# Fitting an antibody to an acidic patch on a response regulator

The site on this target, a response regulator from Balneolaceae, poses a mixed chemical problem. A loop rich in acidic residues lies beside helices that expose isoleucines, a tyrosine, an arginine and further carboxylates. The binder, an antibody Fv, has to accommodate charged and nonpolar groups at close quarters.

Target sequence: MNVLIIEDDKVLALLLSKMVERLDYHVLGTYAKGSDAIDKAQELTPDLVLMDIMLEDDIDGIEATIEFQKNNKTSKVIYITGNSDSYNRERANSTEYVDYLVKPISLDDLKKSIQKIN

Starting design: VH: EVQLVQSGAEVKKPGESLKISCKGSGYPFMLRFMGWVRQMPGKGLEWMGDIYVIEDETTYSEKFKVQVTISADKSISTAYLQWSSLKASDTAMYYCARLRQISLNPHQQAMKYWGQGTLVTVSS VL: DIVMTQTPLSLSVTPGQPASISCRSSQSLVNSDGNILLHWYLQKPGQSPQLLIYKASKRFSGVPDRFSGSGSGTDFTLKISRVEAEDVGVYYCSQSLQYPTTFGQGTKVEIK

The two are predicted to dock like this:
Amino acid sequence: MNVLIIEDDKVLALLLSKMVERLDYHVLGTYAKGSDAIDKAQELTPDLVLMDIMLEDDIDGIEATIEFQKNNKTSKVIYITGNSDSYNRERANSTEYVDYLVKPISLDDLKKSIQKIN
Amino acid sequence: EVQLVQSGAEVKKPGESLKISCKGSGYPFMLRFMGWVRQMPGKGLEWMGDIYVIEDETTYSEKFKVQVTISADKSISTAYLQWSSLKASDTAMYYCARLRQISLNPHQQAMKYWGQGTLVTVSS
Amino acid sequence: DIVMTQTPLSLSVTPGQPASISCRSSQSLVNSDGNILLHWYLQKPGQSPQLLIYKASKRFSGVPDRFSGSGSGTDFTLKISRVEAEDVGVYYCSQSLQYPTTFGQGTKVEIK
Repeated sequence: MNVLIIEDDKVLALLLSKMVERLDYHVLGTYAKGSDAIDKAQELTPDLVLMDIMLEDDIDGIEATIEFQKNNKTSKVIYITGNSDSYNRERANSTEYVDYLVKPISLDDLKKSIQKIN
Repeated sequence: EVQLVQSGAEVKKPGESLKISCKGSGYPFMLRFMGWVRQMPGKGLEWMGDIYVIEDETTYSEKFKVQVTISADKSISTAYLQWSSLKASDTAMYYCARLRQISLNPHQQAMKYWGQGTLVTVSS
Repeated sequence: DIVMTQTPLSLSVTPGQPASISCRSSQSLVNSDGNILLHWYLQKPGQSPQLLIYKASKRFSGVPDRFSGSGSGTDFTLKISRVEAEDVGVYYCSQSLQYPTTFGQGTKVEIK
């Protein structure tokens, strides 16, 4: 399983990379911008995108997902976000996604979420 | 690129109705709040209210709450500001602004992109 | 409502010289997650407002580094290290801690 990580906090991005590797999956890269998420989801065709909502540029994770899903129907999305509110949950529901995880998350939380892909 | 294009200037008489528009492009329109700001001639900026487009949920300044209606049509990516009965005191420039969440509170937002403004002149 | 008070209301600056604008809020603008919900906008002559600084000190994309924001609690400052002709206009501070969103009165910056 090839995993793309979209997270603007460099410490958390590293932590997520280590969690993904602990599950014996491959990290294709980590990026901080919604514009990079769009470009890299198209270029790299990951099996899974770990997507933060609040990102470094104007494009947030939900908007990036809307955009890349126009041309990429195969990459799965798990949102990993600090936002527990109904506003962002409802925005996420305009996309196809596996799970919506509220930070902080554990390795077990990530593992259980990935298991939902099937 | 994000663009907000507002309807053209209006010259109206007291008591007439008016609906001005703001068309958003370059982003998924329904996923952001749209705000409205008034600027009276020679005066500063006043927030009038905003709309959370996906839920059609509006929040108004108390000053404007009964004076205007904020709405949106997500099928054409357009927000509206509407008066049922204009007054001379409604003469102003009206801006739309696309908001962005800047904290973990979804109502704590900054006005990141602005429309060009719609001048409304109300005189007998 | 949170009252935002700017000083000065007008400022004439020689090109290349620094400028400083103060903004005071009637209550603290720090939210529960430690963010400062104070923003600065510039309205150039005949134009719409544009975002310069958000969360007191963060420059918006494309804003020159001669603009800097600082402050805490209730007292905030916008500085322009070297004023250029394109910097003329009216500067507004604004808070988004709570509804209603409110603005300062504006500070008009002119070139001498």

Nothing here is measured: the structures are predictions, and every outcome is inferred from them. Each step compares one substitution with the template, meaning the best design so far. Binder residues are marked heavy or light, and numbering runs sequentially along each chain.

## Step 1: heavy L31N

Q: Heavy Leu31, in CDR-H1, rests against target Ile66 and Arg91, and its backbone hydrogen-bonds to that arginine. Does L31N make a better or a worse binder?

A: A far worse binder, by prediction, so the template stays. The variant has no reliable pose. A small polar amide probably cannot replace leucine's nonpolar packing.

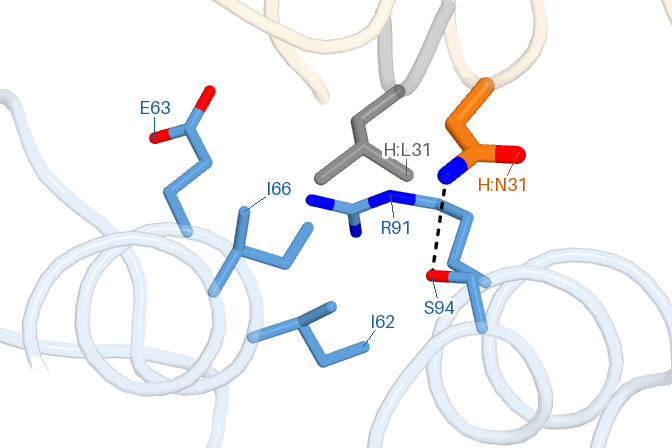
Heavy L31N near target Ile62, Glu63, Ile66 and Arg91, with the old side chain gray, the new one orange and target residues blue. In every panel, a dashed line is a polar contact in that particular model; the discussion ignores those that don't recur across predictions.

## Step 2: heavy Y52F

Q: Heavy Tyr52, in CDR-H2, lies against target Tyr87 and Arg91 and hydrogen-bonds to the Tyr87 backbone. Is Y52F likely to reinforce the interaction?

A: Yes, it is predicted to, and Y52F enters the template. Phenylalanine keeps both packing contacts without the hydrogen bond, and heavy Ile54 now reaches target Arg91. The hydroxyl may have constrained how the loop settles.

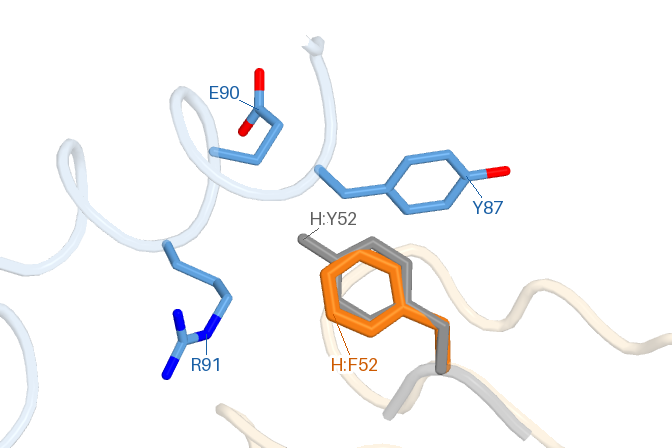
Heavy Y52F with target Tyr87, Glu90 and Arg91.

## Step 3: heavy Y113W

Q: Heavy Tyr113, in CDR-H3, leans on target Asp58. Will Y113W let the binder engage the target more strongly?

A: No, about as strongly in the model, and the template is unchanged. Tryptophan only grazes target Asp58, which suggests that this aromatic contact contributes little.

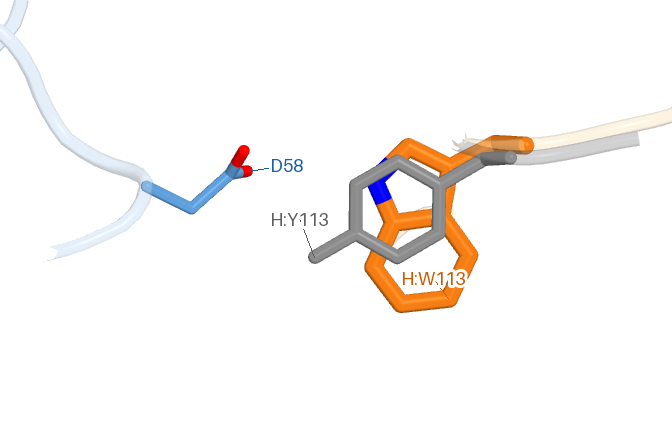
Heavy Y113W with target Asp58.

## Step 4: heavy F52E

Q: Heavy Phe52 contacts target Tyr87 and Arg91. Is the binder better or worse with F52E?

A: Neither; it is predicted to stay comparable, and the template keeps phenylalanine. Glutamate touches only target Tyr87. That tyrosine gains contact with heavy Ile54 and a hydrogen bond with the heavy Leu31 backbone, but loses its contacts with heavy Glu57. Heavy Glu55 also no longer sits close to the like charge of target Glu90. The gains and losses plausibly cancel.

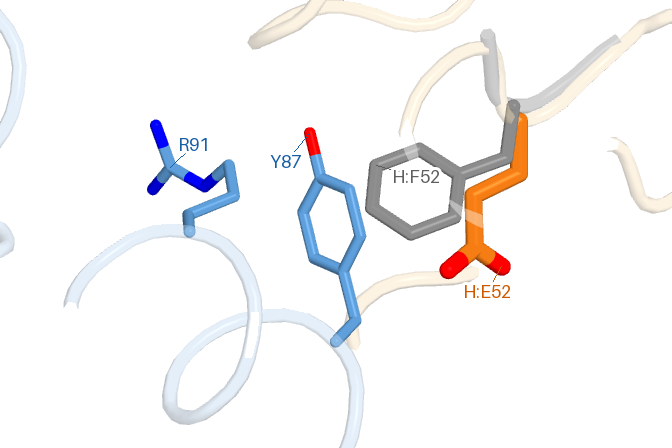
Heavy F52E with target Tyr87 and Arg91.

## Step 5: heavy L31D

Q: In this template, heavy Leu31 nestles against target Glu63, Ile66 and Arg91, with a backbone hydrogen bond to the last. Is the interaction likely to be reinforced by L31D?

A: No, it is predicted to be severely undermined, and leucine stays. No dependable binding mode emerges. Aspartate presumably gives up nonpolar packing while bringing negative charge toward target Glu63.

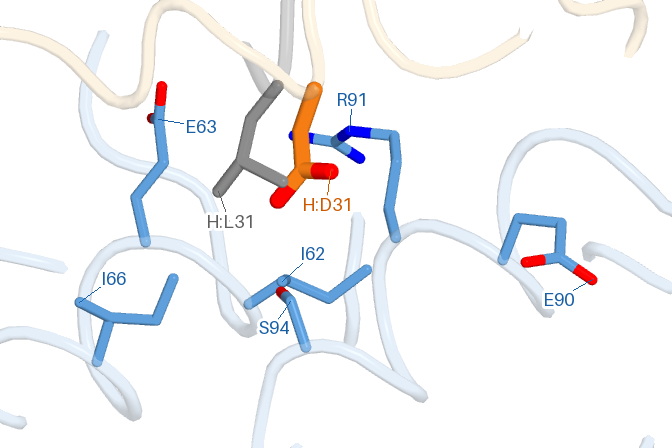
Heavy L31D, laid onto the template's pose, with target Ile62, Glu63, Ile66 and Arg91.

## Step 6: heavy R100W

Q: Heavy Arg100, in CDR-H3, hydrogen-bonds to the backbone of target Leu55, Asp57 and Asp58, and both touches and forms a salt bridge with Asp58. Will R100W make the binder engage more strongly?

A: No, the predicted strength is about the same, so arginine remains. Tryptophan makes only glancing contact with target Asp58, and heavy Ile54 loses target Arg91. The contacts do not explain why so much can be lost at so little cost.

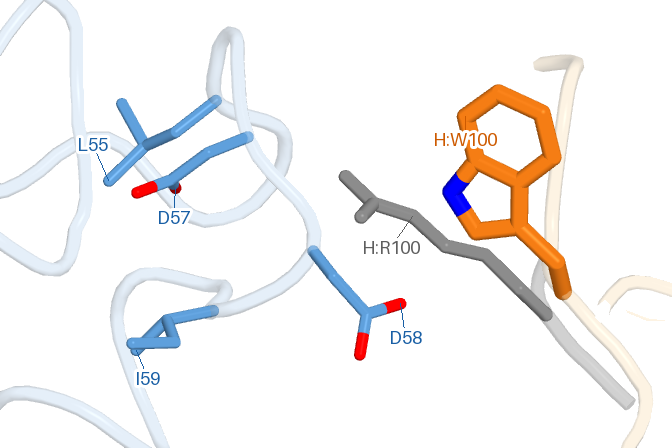
Heavy R100W with target Leu55, Asp57, Asp58 and Ile59.

## Step 7: heavy L104Y

Q: Heavy Leu104, in CDR-H3, sits against target Gly82. Does L104Y give a better or a worse binder?

A: A much worse binder is predicted, and the template holds. The variant cannot be placed with confidence. Glycine lets a side chain approach the target backbone closely, and tyrosine may be too bulky for that fit.

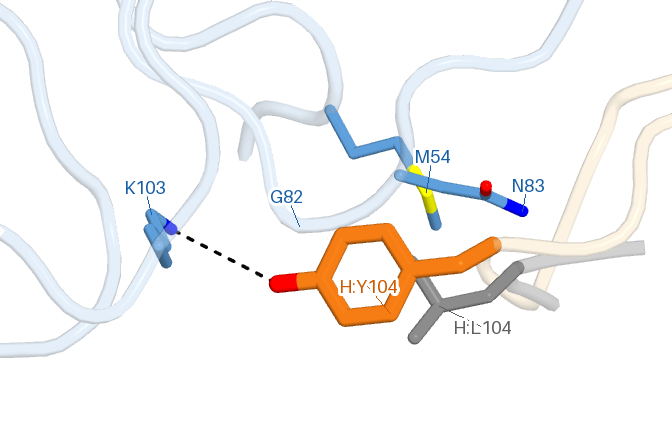
Heavy L104Y with target Met54, Gly82, Asn83 and Lys103.

## Step 8: heavy K112D

Q: Heavy Lys112, in CDR-H3, forms a salt bridge with target Asp58. Is K112D likely to reinforce the interaction?

A: Yes, reinforcement is predicted, and K112D is carried forward. Aspartate makes no consistent target contact. Heavy Arg32 also loses its salt bridge to target Asp60, and heavy Arg100 its hydrogen bonds to the backbone of target Leu55 and Asp58. These losses leave the gain unexplained, though an effect on loop shape is possible.

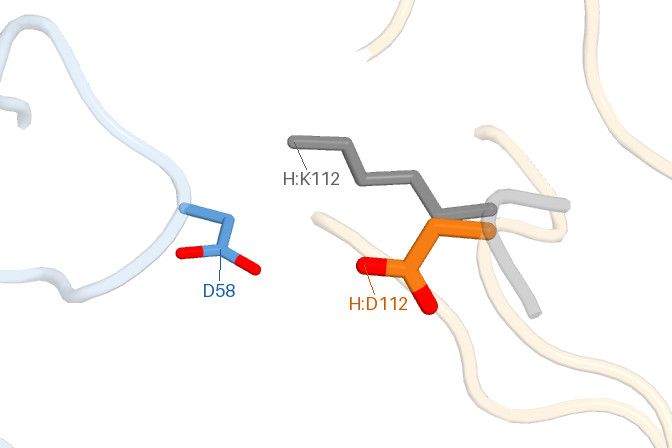
Heavy K112D with target Asp58.

## Step 9: heavy F52N

Q: Heavy Phe52 still lies against target Tyr87 and Arg91. Will F52N let the binder engage the target more strongly?

A: Yes, more strongly by prediction, and F52N joins the template. Asparagine touches only target Tyr87, which gains contact with heavy Ile54 and a hydrogen bond with the heavy Leu31 backbone, while losing one with heavy Glu57. Heavy Glu55 leaves target Glu90 and hydrogen-bonds to target Ser86.

Dropping the ring may let these neighbours settle closer. Glutamate at heavy 52 produces a similar rearrangement without a gain, perhaps because its charge is costly near an acidic surface, although that comparison uses an earlier template.

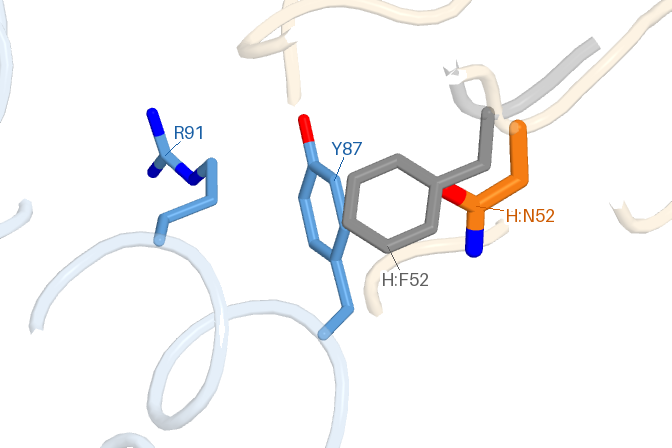
Heavy F52N with target Tyr87 and Arg91.

## Step 10: heavy E55D

Q: Heavy Glu55, in CDR-H2, touches target Ser86 and Tyr87, hydrogen-bonding to the serine and to the tyrosine's backbone. Does E55D make the binder better or worse?

A: Far worse, in the prediction, so glutamate stays. Aspartate holds no lasting target contact, and heavy Leu31 loses target Ile62, although heavy Arg32 regains its salt bridge to target Asp60. The charge is unchanged, so the shorter reach is the likely cause.

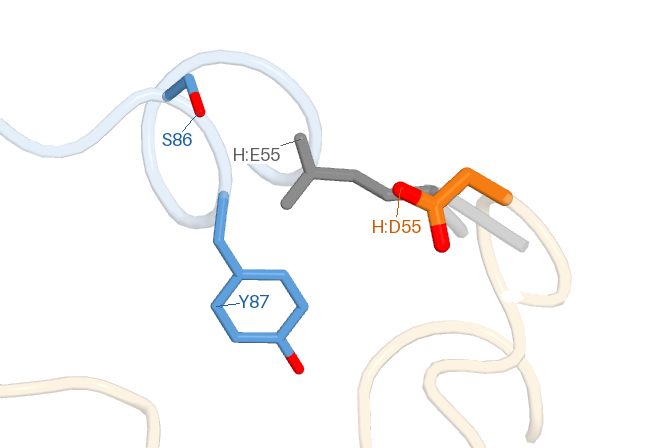
Heavy E55D with target Ser86 and Tyr87.

## Step 11: heavy L104G

Q: Heavy Leu104 covers target Gly82. Is the interaction likely to be reinforced by L104G?

A: No, it is expected to be undermined, and the template keeps leucine. The new glycine's backbone hydrogen-bonds to target Asn83, but this apparently does not repay the lost packing. Together with the tyrosine result, this suggests that a medium-sized nonpolar side chain suits the position.

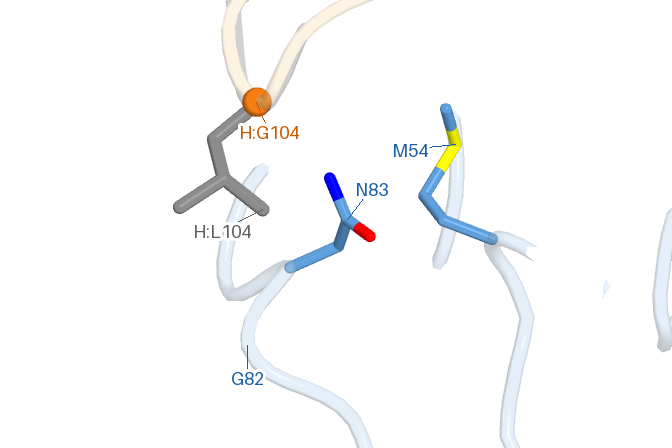
Heavy L104G with target Met54, Gly82 and Asn83.

## Step 12: heavy E55S

Q: Heavy Glu55 spans target Ser86 and Tyr87, hydrogen-bonding to both. Will the binder engage more strongly with E55S?

A: No, less strongly in the model, and the template stands. Serine finds no stable partner on the target, and heavy Gln101 loses its hydrogen bond to target Asn83. Like aspartate, serine is probably too short.

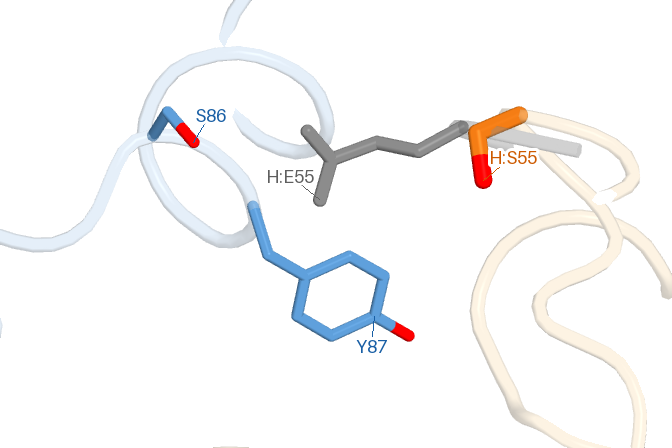
Heavy E55S with target Ser86 and Tyr87.

## Step 13: heavy R100K

Q: Heavy Arg100 now hydrogen-bonds to the backbone of target Asp57 and rests on target Asp58. Does R100K yield a better or a worse binder?

A: A better binder, as computed, and it becomes the template. Lysine keeps the hydrogen bond but not the packing, and heavy Arg32 no longer crowds the like charge of target Arg91. Relief of that repulsion may account for the gain. As the tryptophan variant also suggests, arginine's extra contacts seem dispensable.

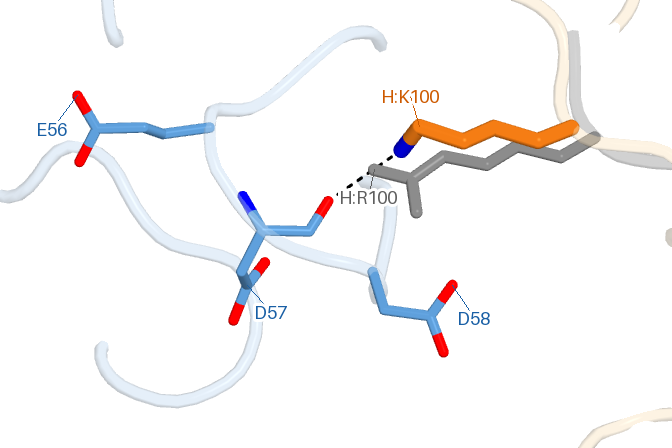
Heavy R100K with target Glu56, Asp57 and Asp58.

## Step 14: heavy L31E

Q: Heavy Leu31 now fits against target Ile62, Glu63 and Arg91, and its backbone hydrogen-bonds to target Tyr87 and Arg91. Is L31E likely to reinforce the interaction?

A: No, it is predicted to undermine it greatly, and leucine is retained. The model finds no trustworthy pose. Glutamate's extra length offers no rescue relative to aspartate or asparagine, which points to a need for nonpolar character here.

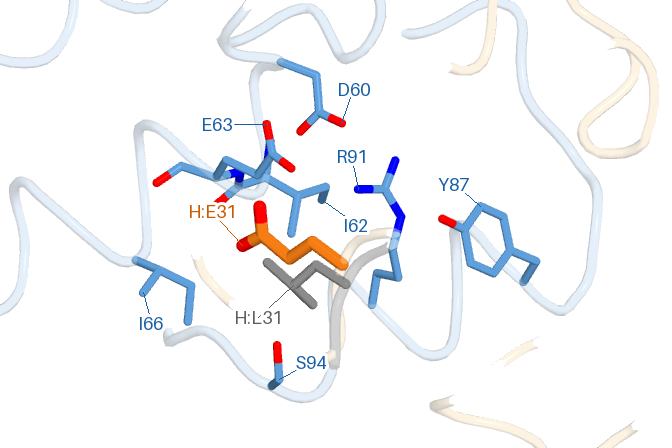
Heavy L31E, laid onto the template's pose, with target Ile62, Glu63, Tyr87 and Arg91.

## The top-ranked design

The best of the series carries heavy Y52N+R100K+K112D. It ranks far above the start in the predictions, and its interface is modelled with confidence.

Final design: VH: EVQLVQSGAEVKKPGESLKISCKGSGYPFMLRFMGWVRQMPGKGLEWMGDINVIEDETTYSEKFKVQVTISADKSISTAYLQWSSLKASDTAMYYCARLKQISLNPHQQAMDYWGQGTLVTVSS VL: DIVMTQTPLSLSVTPGQPASISCRSSQSLVNSDGNILLHWYLQKPGQSPQLLIYKASKRFSGVPDRFSGSGSGTDFTLKISRVEAEDVGVYYCSQSLQYPTTFGQGTKVEIK

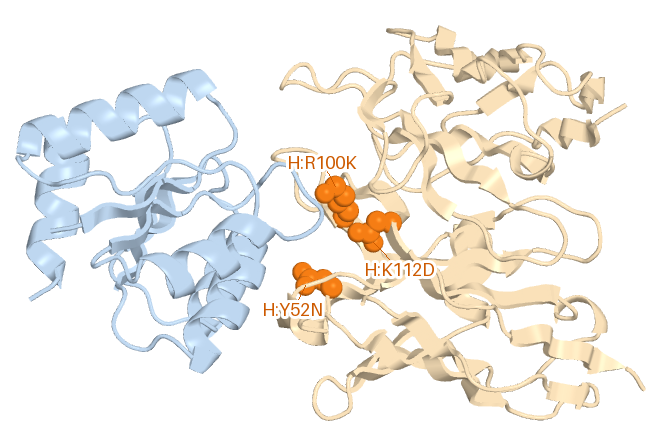
The whole final complex, with the target pale blue, the binder pale orange and side chains that differ from the start as orange spheres.

## What this target wants from a binder

The predictions favor leucine at heavy 31, against target Ile62, Glu63 and Arg91, and leucine at heavy 104, over target Gly82. They also favor glutamate at heavy 55, long enough to reach target Ser86 and Tyr87. A small neutral asparagine is preferred at heavy 52, where it joins heavy Phe33, Ile54 and Pro106 around target Tyr87.

On the acidic side, lysine is favored at heavy 100, bonding to the target Asp57 backbone. Heavy Arg32 and Arg98 form modelled salt bridges to target Glu63 and Asp58 respectively, though no substitution tests them. Charge pairing alone is an unreliable guide: aspartate outranks lysine at heavy 112, even though it ends up near target Asp58.

The predictions argue against polar or acidic residues at heavy 31, shorter side chains at heavy 55, and either a bulky ring or no side chain at heavy 104. Tryptophan at heavy 100 or 113 brings no expected benefit.